Side chains at the interface of a nanobody and alkylmercury lyase

The starting design is a 123-residue nanobody (VHH) that sits against a helix and a neighbouring strand of alkylmercury lyase from Arthrobacter. All structures and binding effects described here are computed predictions, and none has been measured.

Starting design: EVQLVESGGGLVQPGGSLTLSCAASGFTIRDKYVAWYRQAPGKKRELVAGISSDSIADYMDSVKGRFTISRDNAKNSVYLQMNSLRAEDTAVYYCATFGFEGPPTEQTVKYLWGQGTLVTVSS

Target, which may be one domain of the enzyme: MIELLIINDCPNSAPAKDLFLRALALEGLDPRSLAVKVIENDDDAAAADFHGSPSFVMDGQDLFPATGEPAVSCRVYATETGLAGLPELDVLRRAIRAA

This is the structural model for those sequences.
């Protein structure tokens, strides 16, 4: 099961759809396996172990494990150039391969 | 009518070149990720190259340096320039776009495919 978990109010939720699709295709996985799900409340965030939008999940595991509490919030990722709202494509591809 | 139509396939000798075209009708590709896939006999369909709405190109390692993908939004078309062709490039080449479908709270991916154009690389 491949999931992108988002909240609509975060500015990087829509670009994350394209990023995950590209990464899956480049890794030879079928993009039709991707489901994009909206997290609407704290109970859903807790149930999904959701640490902010966007979260890239494979087989129930966040590809970028987080240490805080689940939250309905916008998320940042560390990149070569600092903090960003999305991981770099090559980093996401490596995470997909390791999963 | 919504469709993608590939053209430009044919028979070519190893080391040769071809240009494939993918023309969209019934919708605009301006905001779409468009990709070329290929399927050789007895093999699964595989990604070759893709191009974002912002013209960022993605290539599989097997074709990087030999193939170039480009888009022309004014002609509603995407092209694949194939140089230094090899026998292993023999396949039916398909143009595709991706769409997200379903309820706002849970969407999945669906392809729109062309019918394909055959490329045969043979000495």
């Amino acid at each position: 099961m491949i999931e992108l978990l988002i909240i609509n109010d975060c500015p990087n939720s829509a670009p994350a759809k394209d990023l995950f699709l590209r990464a899956l295709a480049l890794e030879g996985l079928d993009p039709r396996s991707l489901a994009v799900k909206v997290i609407e409340n704290d109970d859903d965030a807790a149930a999904a172990d959701f640490h902010g939008s966007p979260s890239f999940v494979m087989d129930g595991q966040d590809l970028f494990p987080a240490t805080g509490e689940p939250a309905v919030s916008c998320r940042v990722y560390a990149t070569e150039t600092g903090l960003a709202g999305l991981p770099e494509l090559d980093v996401l591809r490596r995470a997909i391969r390791a999963a | 009518e919504v469709q993608l139509v590939e053209s430009g396939g044919g028979l070519v000798q190893p080391g040769g070149s071809l240009t494939l075209s993918c023309a969209a009708s019934g919708f605009t590709i301006r905001d779409k990720y468009v990709a070329w896939y290929r399927q050789a006999p007895g093999k699964k369909r595989e990604l070759v190259a893709g191009i974002s709405s912002d013209s960022i190109a993605d290539y599989m390692d097997s074709v990087k340096g030999r193939f170039t993908i480009s888009r022309d939004n004014a002609k509603n078309s995407v092209y694949l320039q194939m140089n230094s062709l090899r026998a292993e490039d023999t396949a039916v080449y398909y143009c595709a776009t991706f769409g997200f479908e379903g309820p706002p709270t849970e969407q999945t991916v669906k392809y729109l495919w062309g019918q394909g154009t055959l490329v045969t690389v043979s000495s």

Residues are numbered sequentially along each chain, not by an antibody scheme.

On the helix side, binder Tyr33 in CDR1 lies against target Arg22, which also forms a salt bridge with binder Asp58 in CDR2. The binder's framework residues Leu47 and Met60 cover target Leu26. From CDR3, Phe98, Phe100 and Val109 gather around target Leu21, while Thr105 and Gln107 make backbone hydrogen bonds with Val38 and Val36 of the target strand. Further along the loop, Tyr111 hydrogen-bonds to target Asp30 and touches target Pro31 and Arg32.

Each mutant is made from and compared with the baseline, meaning the best design so far. At first, that is the starting design.

What does Gln107Val do in the stretch of CDR3 that follows the target strand?

Result: The mutant is predicted to bind far worse. Gln107 hydrogen-bonds to target Lys17 and pairs its backbone with target Val36, whereas the valine mutant has no reliable pose. Valine keeps the backbone groups, so the likely problem is its short, nonpolar side chain, which cannot bond to lysine.

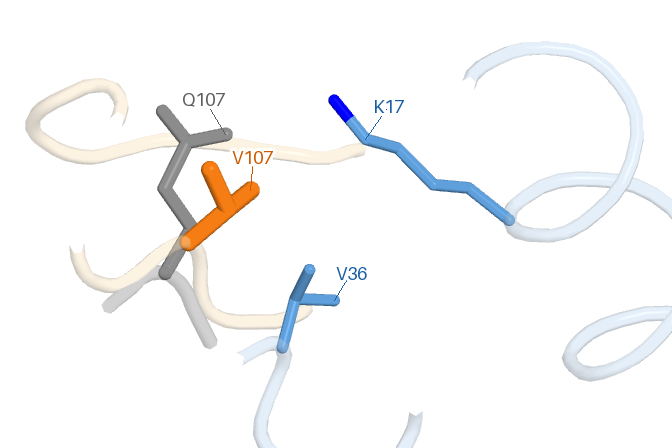
Gln107Val, with the old side chain in gray, the new one in orange, and target Lys17 and Val36 in blue. The close-ups each come from a single predicted structure, whose polar contacts are dashed; the text follows the consensus of the predictions, so the two can differ.

How does Val109Trp, also in CDR3, compare?

Result: The modelled interaction gets much weaker. Val109 nestles among target Leu21, Pro31 and Leu34. With tryptophan, the model cannot place the binder with confidence. Both residues are hydrophobic, which suggests that the indole ring is too large for this space.

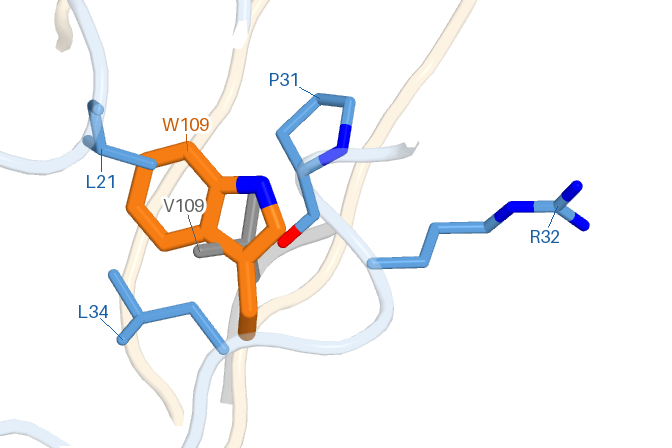
Val109Trp with target Leu21, Pro31, Arg32 and Leu34.

What follows from Tyr33Leu in CDR1?

Result: By the model, this mutant is far less likely to bind. Tyr33 rests against target Arg22, and no dependable arrangement emerges for leucine. An aromatic ring offers arginine a flat, electron-rich face, and losing that face may be the cost.

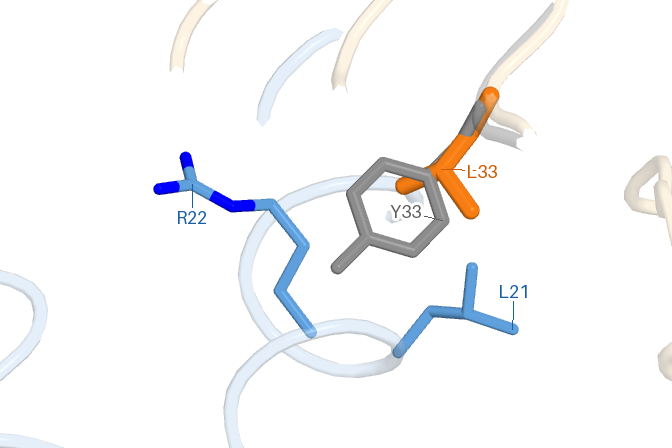
Tyr33Leu laid onto the earlier design's pose, beside target Leu21 and Arg22.

What happens when Gln107Trp puts a large aromatic residue beside the target strand?

Result: Predicted binding is far worse. Glutamine's bonds to target Lys17 and Val36 give way to an uncertain pose. Tryptophan can donate a hydrogen bond but has no side-chain oxygen to accept one from lysine, and its bulk may also disturb the backbone pairing.

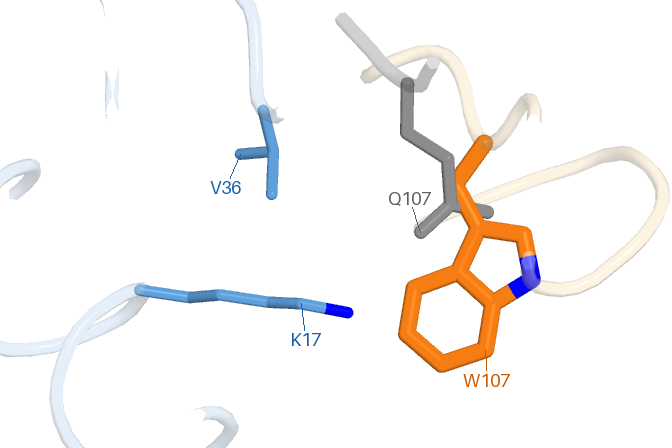
Gln107Trp overlaid on the earlier design's pose, with target Lys17 and Val36.

And what of Gln107Phe, with a smaller ring?

Result: The modelled interaction is much weaker than the baseline's, and there is no trustworthy pose from which to read new contacts. Valine, tryptophan and phenylalanine differ widely in size, yet all lack glutamine's amide. The simplest inference is that its hydrogen bond to target Lys17 matters.

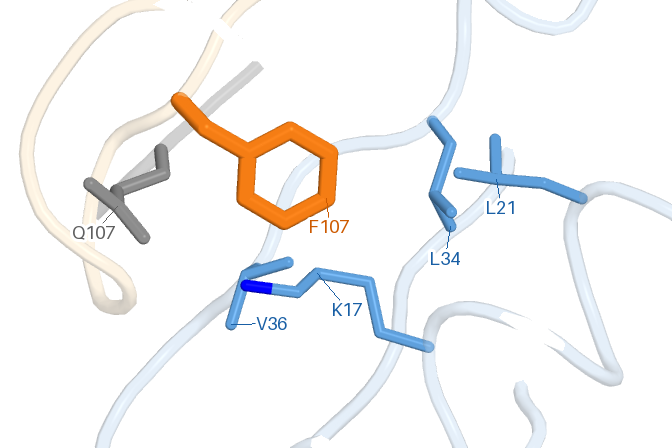
Gln107Phe among target Lys17, Leu21, Leu34 and Val36.

Does Val109Ile, which adds a single carbon, make a difference?

Result: This mutant is predicted to bind worse, though the drop is smaller than with tryptophan. Isoleucine touches target Leu21, Pro31 and Leu34 just as valine does, so the contacts alone do not explain the loss. A snug site would fit both mutants, with the penalty growing as the side chain grows.

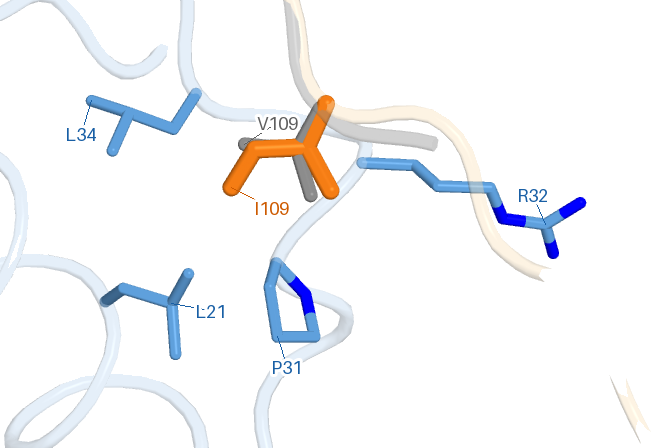
Val109Ile beside target Leu21, Pro31, Arg32 and Leu34.

What is the effect of Pro104Ala in CDR3?

Result: Predicted binding is about the same, and the baseline keeps proline. Either residue only grazes target Val38. Elsewhere, binder Val109 loses its contact with target Leu21 at no evident cost. The loop does not seem to depend on proline's rigidity here.

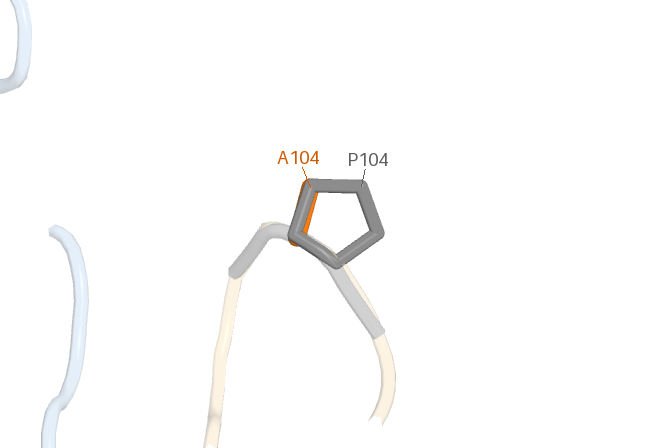
Pro104Ala, with no target residue close enough to be drawn.

How does the design respond when Phe98Arg brings a positive charge into CDR3?

Result: It becomes far less likely to bind, by the model. Phe98 lies against target Leu21, while the arginine mutant finds no convincing placement. Leucine offers nothing to offset a charge, so bringing arginine out of water and onto this surface is probably costly.

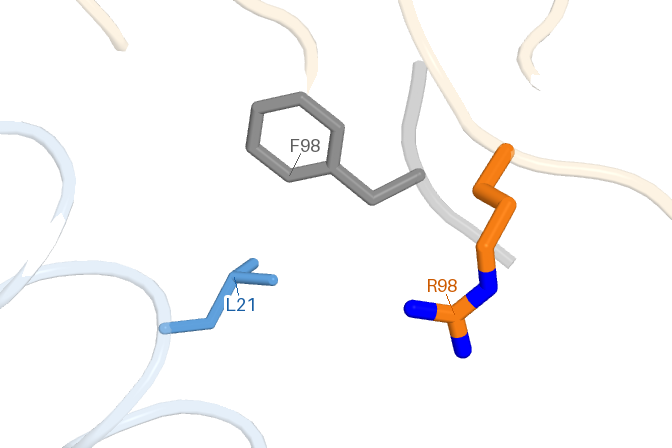
Phe98Arg laid onto the earlier design's pose, next to target Leu21.

What about Phe98Ser, which is small and uncharged?

Result: The modelled interaction gets far weaker, and the pose is again unresolved. Serine is probably too short and polar to replace the ring against target Leu21. Charge cannot account for both mutants at this position, but the loss of aromatic packing can.

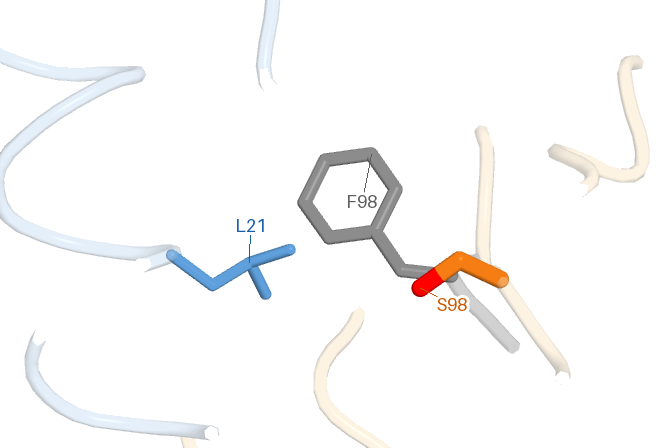
Phe98Ser overlaid on the earlier design's pose, with target Leu21.

What does Phe100Leu do, exchanging one hydrophobic CDR3 residue for another?

Result: The mutant is predicted to bind much worse. Phe100 spans target Lys17 and Leu21 on the helix and Val36 on the strand. With leucine, the model gives no reliable complex. Hydrophobic character alone appears insufficient, perhaps because bridging these residues takes the reach and flat surface of a ring.

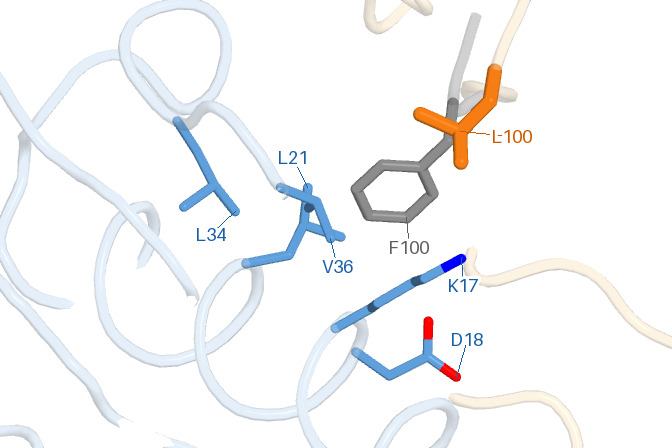
Phe100Leu laid onto the earlier design's pose, among target Lys17, Asp18, Leu21, Leu34 and Val36.

How does Glu106Tyr fare, where CDR3 runs along the target strand?

Result: The mutant is predicted to bind better and becomes the baseline. Glu106 lies against target Lys37 without forming a salt bridge. Tyrosine keeps that contact and also covers target Ala35, plausibly because its ring spreads over more of the strand. Elsewhere, binder Phe98 picks up target Pro31 and binder Val109 picks up target Arg32, which may contribute.

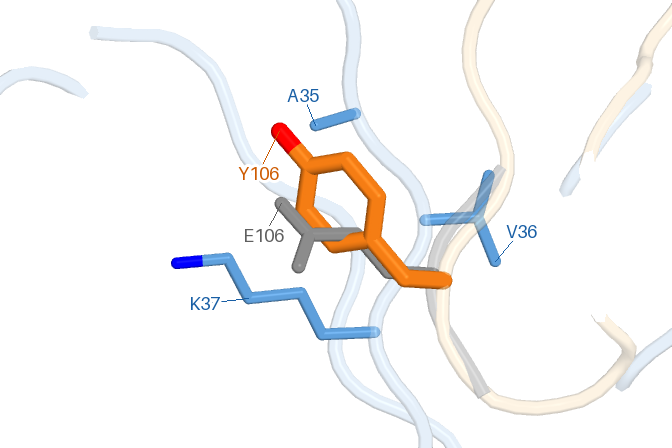
Glu106Tyr alongside target Ala35, Val36 and Lys37.

Starting from this baseline, what does Tyr106Met do?

Result: The modelled interaction gets weaker, so Tyr106 stays. Methionine still touches target Lys37 but gives up target Ala35. Both flexible side chains seen here, glutamate and methionine, miss that alanine and rank below tyrosine, which supports the idea that the ring's broader coverage helps.

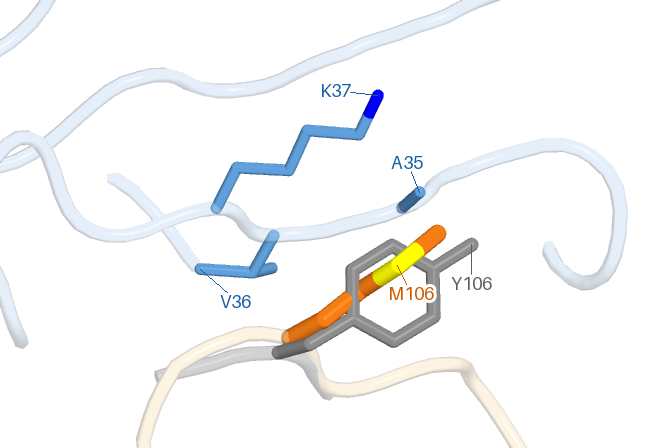
Tyr106Met with target Ala35, Val36 and Lys37.

What comes of Thr108Asn, a swap between polar residues in CDR3?

Result: By the model, binding becomes much less likely. Thr108 sits against target Ala35, and the asparagine mutant cannot be placed with any certainty. That modest contact hardly explains so large a drop. One possibility is that threonine, branched close to the backbone, favors the extended shape needed to follow the target strand.

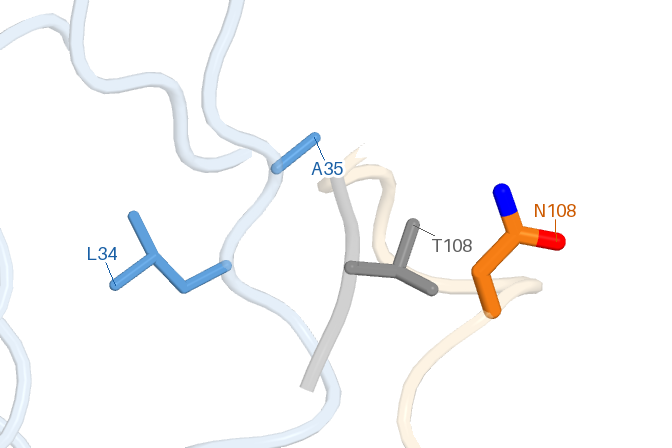
Thr108Asn overlaid on the earlier design's pose, near target Leu34 and Ala35.

What happens with Tyr111Glu, toward the end of CDR3?

Result: The modelled interaction gets stronger, and Glu111 joins Tyr106 in the baseline. Just before this mutation, Tyr111 rests only on target Arg32, without the hydrogen bond it makes in the starting design. Glutamate keeps the contact and adds a salt bridge to that arginine, although it also comes close to the negative charge of target Asp30. Binder Tyr33 gains a contact with target Ala25. The benefit could come from the charge pair or from removing a bulky ring.

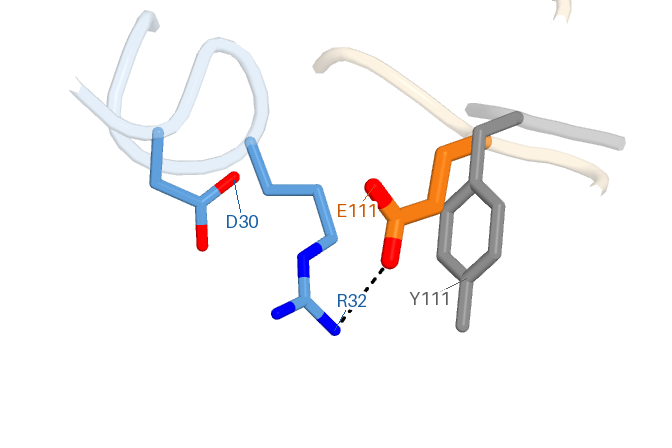
Tyr111Glu beside target Asp30 and Arg32.

Does Thr28Ser in CDR1 change the prediction?

Result: The mutant is about as likely to bind as the baseline, by the model, and is not carried forward. Neither threonine nor serine makes lasting contact with the target, so the missing methyl group presumably has little to affect.

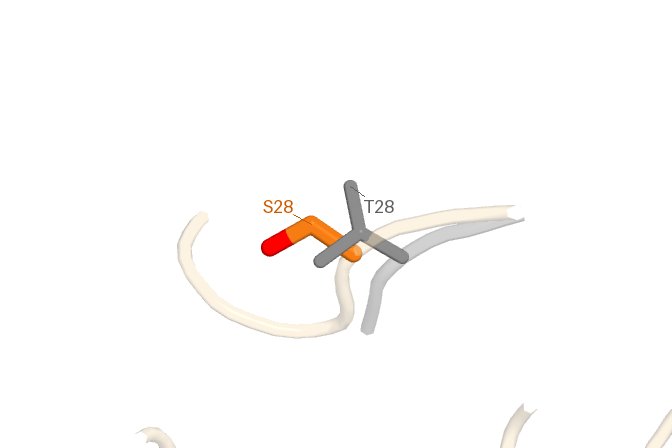
Thr28Ser, with no target residue near enough to appear.

What does Asp54Ile in CDR2 do?

Result: The modelled interaction is essentially unchanged, and Asp54 stays. This aspartate lies near the like charge of target Asp18, while isoleucine makes no steady contact. Removing an apparent repulsion brings no clear gain, perhaps because water already screens the charges.

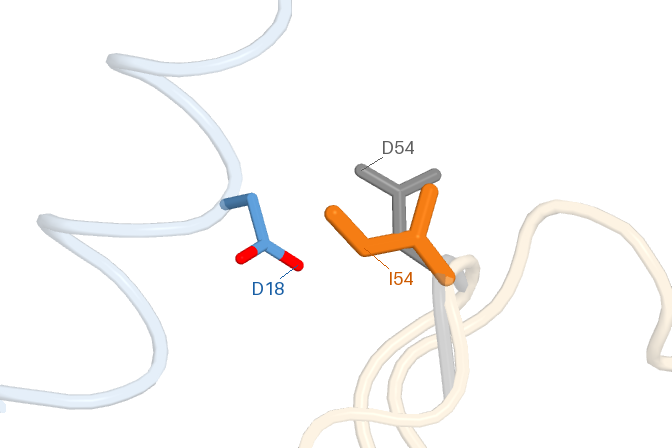
Asp54Ile near target Asp18.

How does Glu111Ser, a change to a small neutral residue in CDR3, compare?

Result: This mutant is more likely to bind, by the model, and Ser111 enters the baseline. Serine still touches target Arg32, but both the salt bridge and the like-charge approach to target Asp30 disappear. Binder Phe98 regains contact with target Leu21, and binder Tyr33 loses target Ala25. The salt bridge is evidently dispensable. The progression from tyrosine to glutamate to serine suggests that less bulk suits this spot, and relief from repulsion may help too.

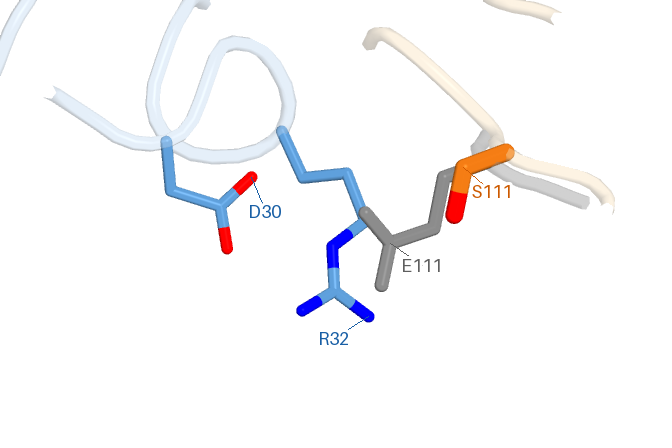
Glu111Ser with target Asp30 and Arg32.

What does Phe98Tyr do by adding a hydroxyl to this CDR3 ring?

Result: Predicted binding stays about level, so the baseline retains Phe98. Both rings lie against target Leu21 and Pro31. Set beside the large losses with arginine and serine in the starting design, this points to the ring as the useful feature.

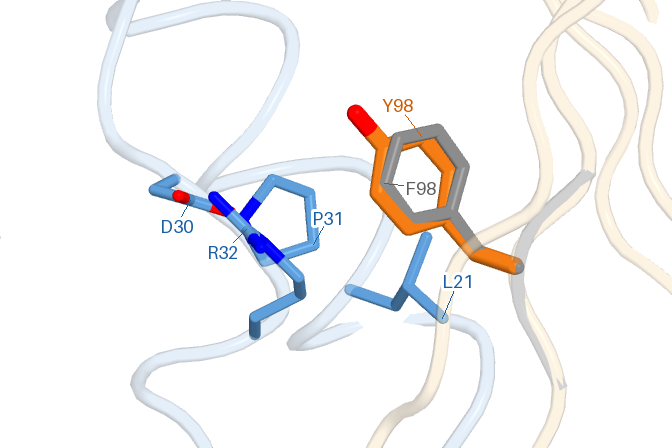
Phe98Tyr among target Leu21, Asp30, Pro31 and Arg32.

And how does the same exchange nearby, Phe100Tyr, turn out?

Result: The modelled interaction is about as strong as before, and Phe100 is kept. Tyrosine preserves the baseline's contacts with target Lys17, Leu21, Leu34 and Val36, and adds a hydrogen bond to the backbone of that lysine. The new bond may merely repay the cost of taking the hydroxyl out of water.

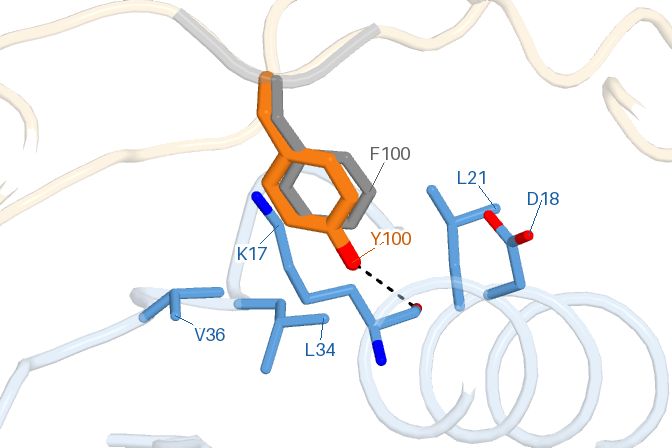
Phe100Tyr with target Lys17, Asp18, Leu21, Leu34 and Val36.

The best design of the series differs from the start by Glu106Tyr and Tyr111Ser. It is predicted to bind far better than the starting design, and its interface is modelled with confidence.

Final design: EVQLVESGGGLVQPGGSLTLSCAASGFTIRDKYVAWYRQAPGKKRELVAGISSDSIADYMDSVKGRFTISRDNAKNSVYLQMNSLRAEDTAVYYCATFGFEGPPTYQTVKSLWGQGTLVTVSS

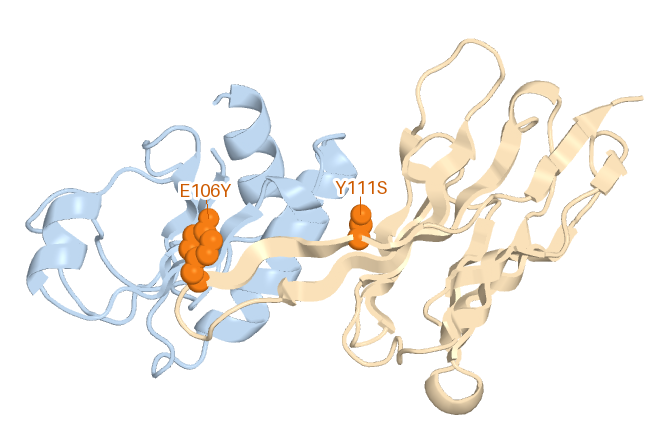
The whole final complex, with the target in pale blue, the binder in pale orange and the side chains that differ from the start as orange spheres.

Against this target, the predictions favor a binder that covers the hydrophobic surface around target Leu21 while pairing its backbone with target Val36 and Val38. CDR3 does much of this work. Binder positions 98 and 100 do best with an aromatic ring, either phenylalanine or tyrosine, and position 109 with a compact valine. Along the strand, the preferred binder residues are tyrosine at 106 to cover target Ala35 and Lys37, glutamine at 107 to bond with target Lys17, and threonine at 108. Small, neutral serine is favored at binder position 111, beside target Arg32, and tyrosine at 33, against target Arg22. Binder Leu47, Asp58 and Met60 keep their contacts with the helix, although no mutant tests them.

The predictions argue against adding bulk at binder position 109, putting hydrophobic residues at 107 or asparagine at 108, and removing the rings at 33, 98, 100 or 106. The mutations tried at 28, 54 and 104 make little difference. Overall, the model favors side chains that fit the target's surface closely, and an extra hydrogen bond or salt bridge does not by itself ensure better predicted binding.